# A nanobody interface on the chaperone NapD

The nanobody covers a surface of Marinobacterium NapD made mostly of strands, where nonpolar side chains lie among glutamates, along with adjoining loops.

The target sequence is: MDERLHIASLIVYLRTRHLAGFRRWVTGFGNLEIAMESPEGKLVLVAELPSHGAINALLEQLQERPGVLNAVLVYHEELDASRCEEPLPQPATATDVVRIAGES

The starting nanobody is: QVQLQESGGGLVQAGGSLRLSCAVSGSLFRFRIYDWYRQAPGKQRELVASLLPLGSTLYADSVKGRFTITRDNAKNTVYLQMNSLKPEDTAVYYCHAGNIFAGLGLGDGEYWGQGTQVTVSS

In silico complex, binder last:
Amino acid sequence: MDERLHIASLIVYLRTRHLAGFRRWVTGFGNLEIAMESPEGKLVLVAELPSHGAINALLEQLQERPGVLNAVLVYHEELDASRCEEPLPQPATATDVVRIAGES
Amino acid sequence: QVQLQESGGGLVQAGGSLRLSCAVSGSLFRFRIYDWYRQAPGKQRELVASLLPLGSTLYADSVKGRFTITRDNAKNTVYLQMNSLKPEDTAVYYCHAGNIFAGLGLGDGEYWGQGTQVTVSS
Repeated sequence: MDERLHIASLIVYLRTRHLAGFRRWVTGFGNLEIAMESPEGKLVLVAELPSHGAINALLEQLQERPGVLNAVLVYHEELDASRCEEPLPQPATATDVVRIAGES
Repeated sequence: QVQLQESGGGLVQAGGSLRLSCAVSGSLFRFRIYDWYRQAPGKQRELVASLLPLGSTLYADSVKGRFTITRDNAKNTVYLQMNSLKPEDTAVYYCHAGNIFAGLGLGDGEYWGQGTQVTVSS
């Protein structure tokens, strides 16, 4: 397999007094964003990374951030051009994504 | 619900250009994987291009350098710019949205549009 991309979603639990500093730190990445956050310090992050090793390094960096209580990988997919040969997936019934985001 | 509506297909001469649009309804537009697939008569549906949430792209070798996938977050629309079209690009083109939040127990969803026909005459 040639060049690969990894898309990941992570949950970070953070002491709320560290939110502002954490947001600033995240802006230093071109490949990491906060997708959702709660007032109590639960954040969902999205990352695009070149390898499994980069995912592991990100998790370690997150764990070392001031106020981070835990960082957990909750979604991961490796993508490359070989996807062009995959069988067509069966279309899913439409699902309201707003309901998905609001159900947590 | 998320709904995908393709438009912009049509007839074009070889060497020409078309821009396909995929209008996306629903939330979290910015944080989805978007794909364009195509299916020619008698062939399996094949992936043409992917756009990841933070901007990374992938292209099938057959379209690299000719096709560009982009999005407009203000309009909740994904585009496929197709340049230097060839008769072998003739197909129905489908927009597809993937789900990156499955690990949260949120939704089961990938979503497909109904397709738009592209016909490239020689």

Numbering is sequential along each chain, not by an antibody scheme, and residues are the binder's unless marked as the target's. All structures and binding effects are computed estimates that no experiment has tested. Each mutant is built on, and compared with, the best design so far.

## CDR1 and CDR3

The first mutant has isoleucine in place of Phe31, a CDR1 residue resting on target Ala35 and Val46. The predicted effect is negative. The pose shifts and isoleucine keeps only target Ala35, probably lacking the ring's reach.

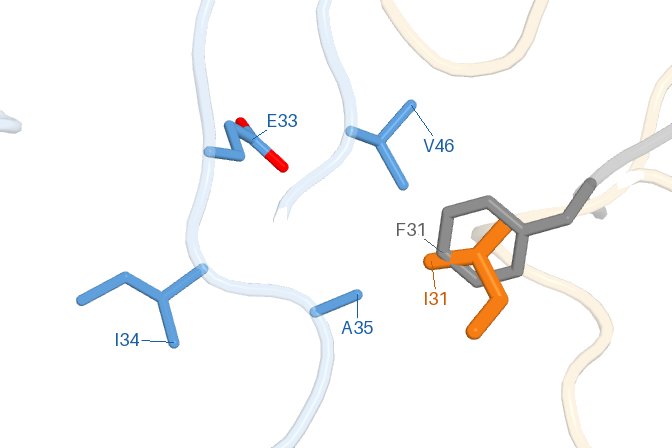
Isoleucine in place of Phe31 near target Ala35 and Val46, with the old side chain gray, the new one orange and target residues blue. Here and below, any dashes link polar atoms that lie close in one sampled model; a bond that most other predictions lack is treated as absent in the text.

Phenylalanine in place of Leu28, which grazes target Met36 from CDR1, is predicted to be harmless. The ring makes fuller contact with that methionine, but without evident gain, and leucine stays.

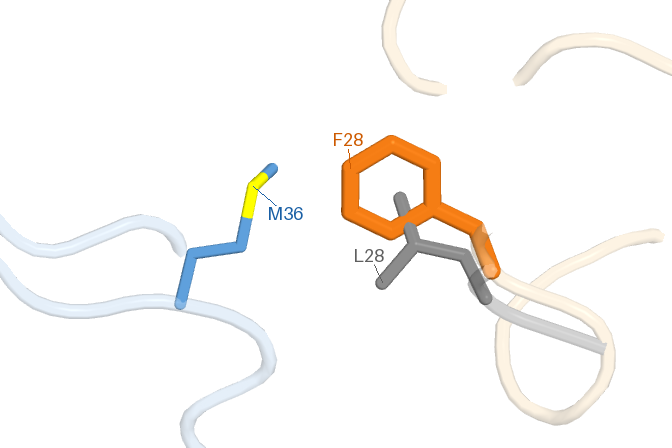
Phenylalanine in place of Leu28 near target Met36, with the old binder superimposed on the new pose.

The next mutant combines leucine in place of Arg32 in CDR1 with lysine in place of Gly98 in CDR3. Neither original residue consistently touches the target. The pair is computed to be favorable and is carried forward. Leu32 remains out of contact, while Lys98 lies against target Glu77 and forms a salt bridge with it. The pose shifts, trading the bridge between Asp35 and target Arg83 for framework contacts with target Cys84, Glu85 and Pro87. The lysine's charge pairing is a plausible cause, though neither mutation is tested alone.

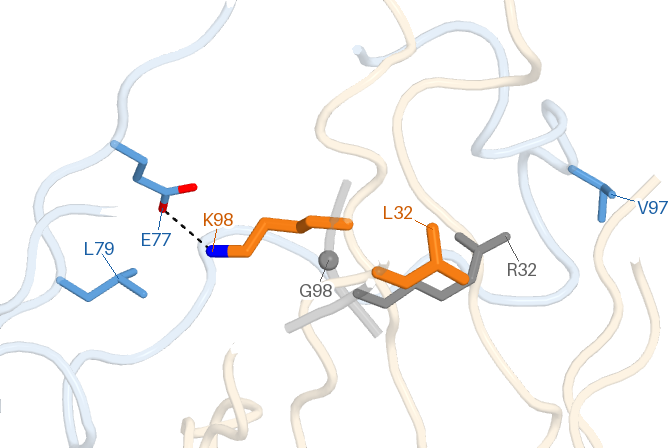
Lysine in place of Gly98 and leucine in place of Arg32, with target Glu77 and Leu79.

Serine in place of Asp108 alters a CDR3 position with no stable target contact. The predicted effect is neutral, and the mutation is not retained here. Serine also stays clear of the target, although framework contacts with target Cys84 and Glu85 lapse.

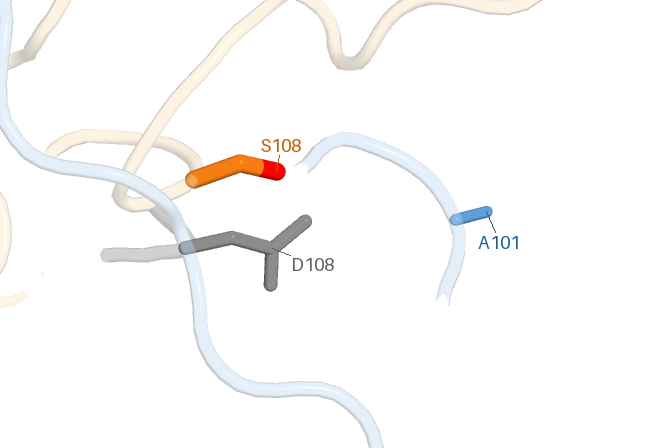
Serine in place of Asp108, with target Ala101.

## CDR2 and the neighboring loops

Serine in place of Asp108 returns alongside histidine in place of Ser50, valine in place of Ile100 and leucine in place of Phe101. Ser50 in CDR2, like Asp108, has no lasting contact. In CDR3, Ile100 touches target Ile7, Ser9, Val46 and Tyr75, and Phe101 covers target Ser9, Ala35, Met36, Val44 and Val46. The combination is predicted to be helpful and becomes the best design so far.

In the shifted pose, His50 meets target Leu79 and hydrogen-bonds to the backbone of target Asp80, and Ile33 also reaches that leucine. Val100 preserves a backbone hydrogen bond to target Ser9, while Leu101 only brushes the surface. The new contacts around target Leu79 may outweigh the lost aromatic packing, but no single mutation can be credited.

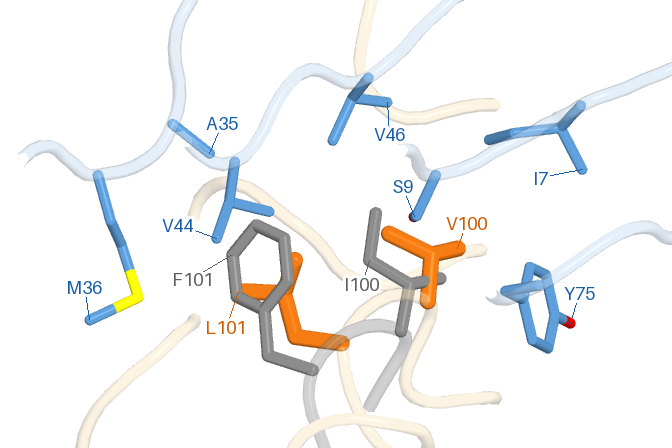
Valine in place of Ile100 and leucine in place of Phe101, with target Ile7, Ser9, Met36, Val46 and Tyr75.

Another mutant has valine in place of Ile33, histidine in place of Leu54, glycine in place of Ser56 and aspartate in place of Gly103. Ile33 touches target Ile7 and Leu79, and Gly103 skims target Val74. In CDR2, Leu54 lies along target Asn31, Leu32, Glu33 and Glu48, and both it and Ser56 hydrogen-bond to that last glutamate. The predicted effect is strongly negative. The pose moves, and although His54 gains a hydrogen bond to target Glu33, Val33 loses target Leu79 and Gly56 keeps only its backbone bond. Shortening these side chains may contribute to the loss.

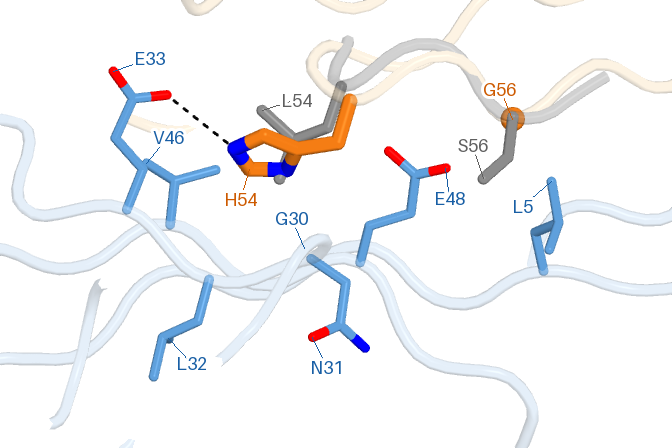
Histidine in place of Leu54 and glycine in place of Ser56, with target Asn31, Glu33 and Glu48.

Leucine in place of Pro53, which sits on target Ile7 from CDR2, is paired with histidine in place of Lys98, the partner of target Glu77. This mutant is computed to be highly unfavorable. No reliable pose emerges, so its contacts are unknown. Removing proline may loosen the loop, and a shorter, mostly neutral histidine is unlikely to sustain the salt bridge.

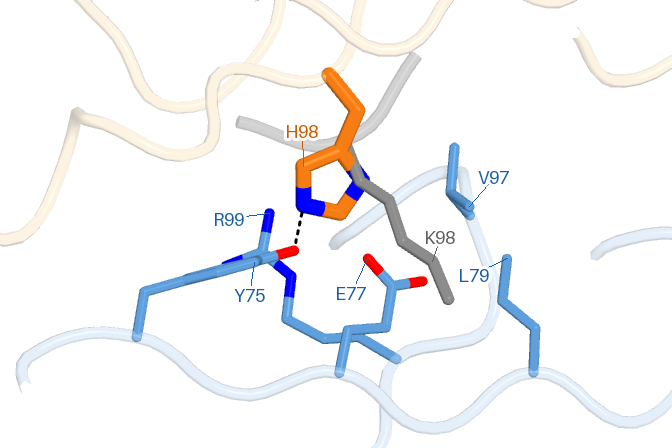
Histidine in place of Lys98, with target Tyr75, Glu77 and Leu79.

Aspartate in place of Gly103, the CDR3 residue skimming target Val74, is now tested alone. It is predicted to be harmless but no help, and glycine stays. Aspartate only grazes target Val74 and Tyr75, suggesting that the earlier combination suffered from its other mutations.

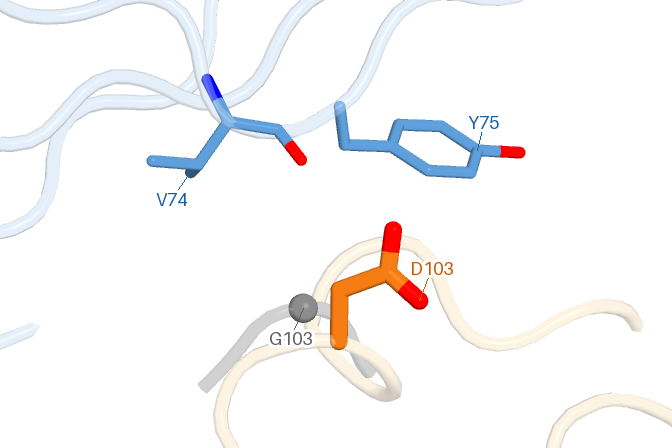
Aspartate in place of Gly103, with target Val74 and Tyr75.

Arginine in place of Lys98 keeps the positive charge at a position that both packs against and pairs with target Glu77. The mutation is computed to be unfavorable. The salt bridge survives but the packing does not, so side-chain shape appears to matter as well as charge.

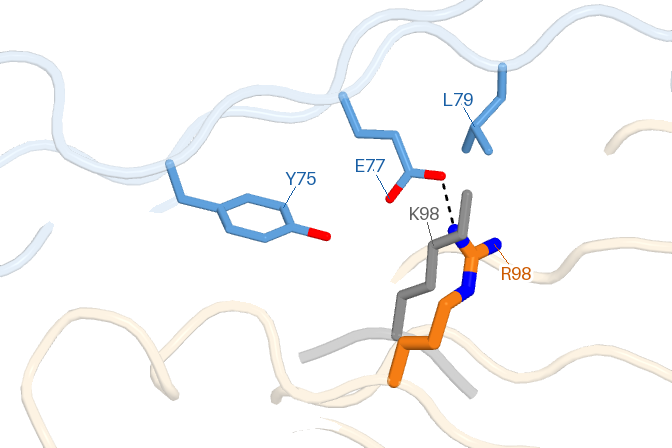
Arginine in place of Lys98, with target Tyr75, Glu77 and Leu79.

## CDR1 and CDR2 along the strands

Glycine in place of Leu28 removes a side chain that by now has no consistent target contact. The predicted effect is positive, making this the best design so far. Gly28 makes no contact either, but Phe31 gains one with target Glu33. A more flexible CDR1 may let the ring settle, although the contacts do not establish this.

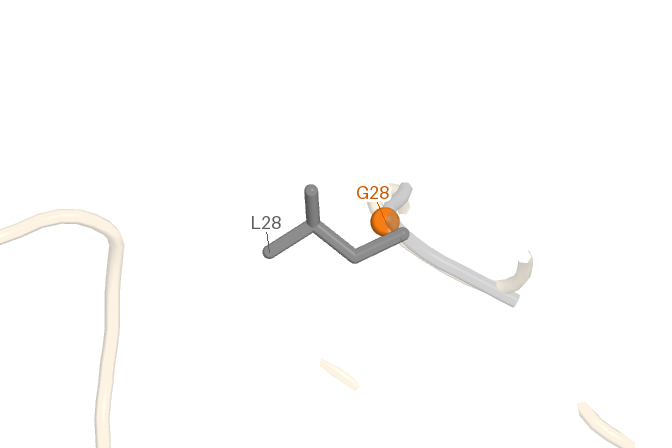
Glycine in place of Leu28, with the old binder superimposed on the new pose and no target residue near enough to draw.

The following mutant has glutamate in place of Arg30, which forms a salt bridge from CDR1 to target Glu33, and histidine in place of Ser56, which touches target Leu5 and hydrogen-bonds to target Glu48. Together they are predicted to be harmful. His56 retains the serine's contacts, whereas Glu30 loses the bridge, and Leu58 leaves target Glu3. Charge reversal beside a glutamate is a likely contributor, though it is not isolated.

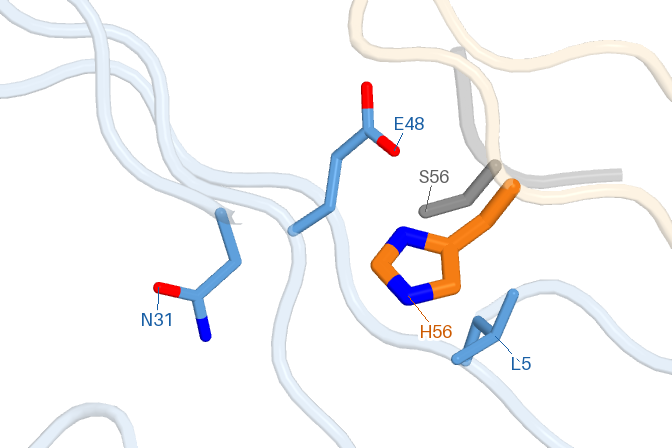
Histidine in place of Ser56, with target Leu5, Asn31 and Glu48.

Methionine in place of Leu52 changes a CDR2 residue nestled among target Leu5, Ile7, Glu48 and Leu79. This is computed to be unfavorable. Methionine loses target Ile7, suggesting that branched leucine fills this largely nonpolar site better.

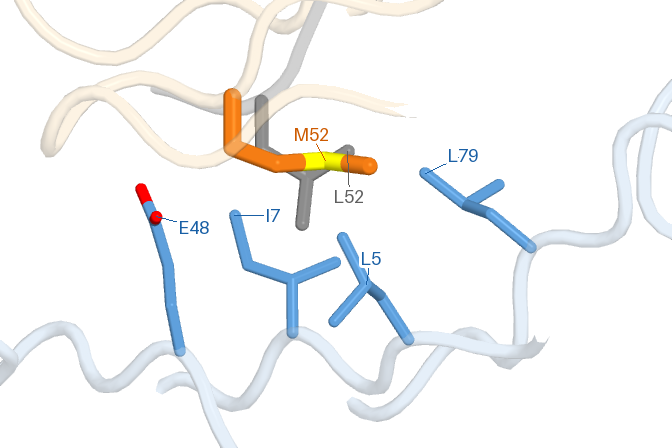
Methionine in place of Leu52, with target Leu5, Ile7, Glu48 and Leu79.

With leucine in place of Phe31, whose ring now spans target Glu33, Ala35 and Val46, the predicted effect is negative. As with isoleucine, the pose shifts and only target Ala35 stays in contact. Both results suggest a need for the broad aromatic ring.

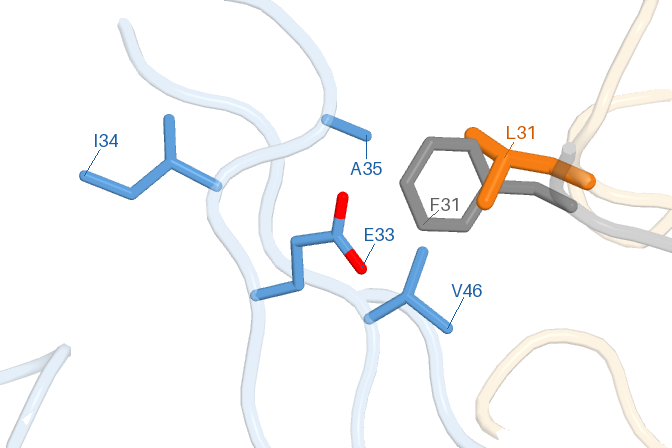
Leucine in place of Phe31, with target Glu33, Ala35 and Val46.

Threonine in place of Ser56 adds a methyl group where serine meets target Leu5 and Glu48. It is predicted to be harmful. The local contacts persist and so do not explain the result, but the pose shifts and framework Lys64 loses its salt bridge to target Glu3.

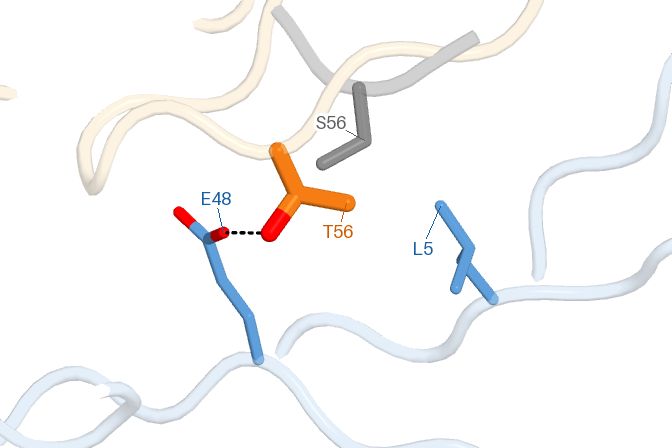
Threonine in place of Ser56, with target Leu5 and Glu48.

## The loops around target Leu5, Ile7 and Leu79

One mutant combines histidine in place of Arg30, aspartate in place of Leu52, arginine in place of Gly55 and glutamate in place of Leu58. Arg30 pairs with target Glu33, and Gly55 grazes target Glu48. Both leucines cover target Leu5 and Leu79, with Leu58 also reaching target Glu3 and Asp80. The set is computed to be strongly unfavorable, and its pose cannot be placed with confidence. Putting carboxylates on a nonpolar patch bordered by acids is probably costly, but individual effects are unresolved.

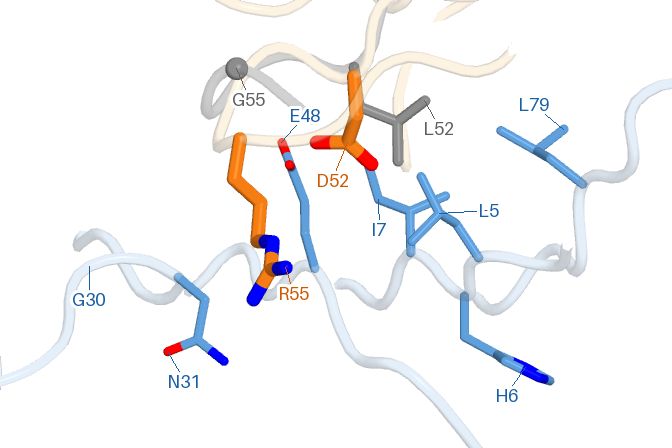
Arginine in place of Gly55 and aspartate in place of Leu52, with target Leu5, Ile7, Glu48 and Leu79, the mutant superimposed on the earlier design's pose.

Another has asparagine in place of Pro53, valine in place of Leu58, isoleucine in place of Val100 and tryptophan in place of Leu106. The original residues contact, respectively, target Ile7, the patch around target Leu5, the area around target Val46 and Tyr75, and target Met36. The predicted effect is sharply negative, again without a trustworthy pose. Ile100 is accommodated in earlier designs, so the other mutations seem likelier causes.

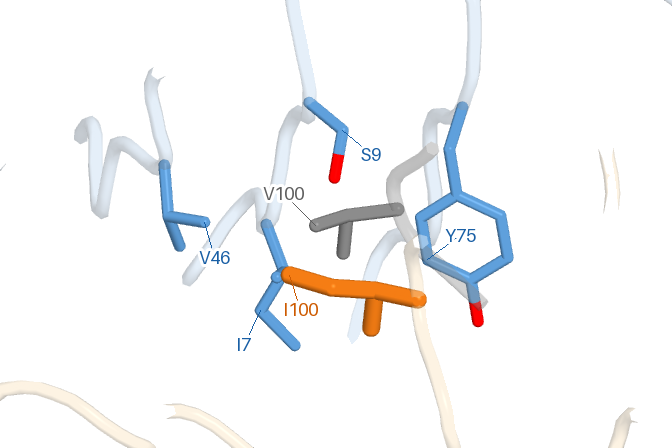
Isoleucine in place of Val100, with target Ile7, Ser9, Val46 and Tyr75.

## What the predictions favor on NapD

The best design overall carries Gly28, Leu32, His50, Lys98, Val100, Leu101 and Ser108. It is computed to be far more favorable than the start, with a confidently modeled interface.

Its sequence is: QVQLQESGGGLVQAGGSLRLSCAVSGSGFRFLIYDWYRQAPGKQRELVAHLLPLGSTLYADSVKGRFTITRDNAKNTVYLQMNSLKPEDTAVYYCHAKNVLAGLGLGSGEYWGQGTQVTVSS

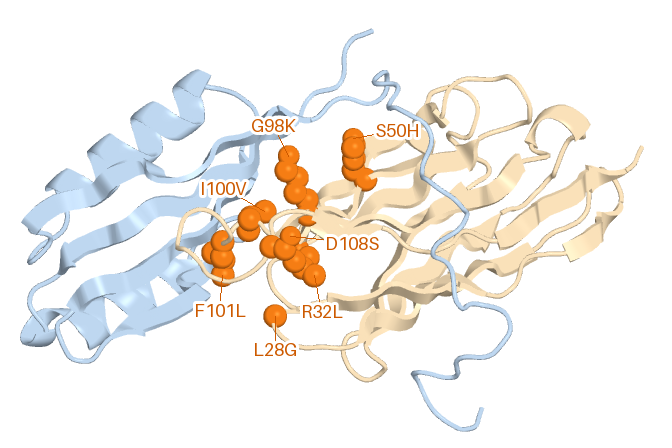
The final complex, with the target pale blue, the binder pale orange and side chains that differ from the start as orange spheres.

The predictions favor nonpolar cover for target Leu5, Ile7 and Leu79, supplied by Ile33, Leu52, Pro53 and Leu58, and an aromatic Phe31 over target Ala35 and Val46. Val100 and Leu104 extend this cover toward target Tyr75 and Ile11. The polar contacts come from Lys98 at target Glu77, Arg30 at target Glu33, a small Ser56 at target Glu48 and His50 at the backbone of target Asp80. Glycine is preferred at position 28, while the mutations tested alone at 103 and 108 matter little.

The models argue against aliphatic replacements for Phe31 and even conservative changes at Leu52, Ser56 and Lys98. Losing Pro53 or placing acids at positions 30, 52 and 58 also looks risky, although that evidence comes only from combined mutations.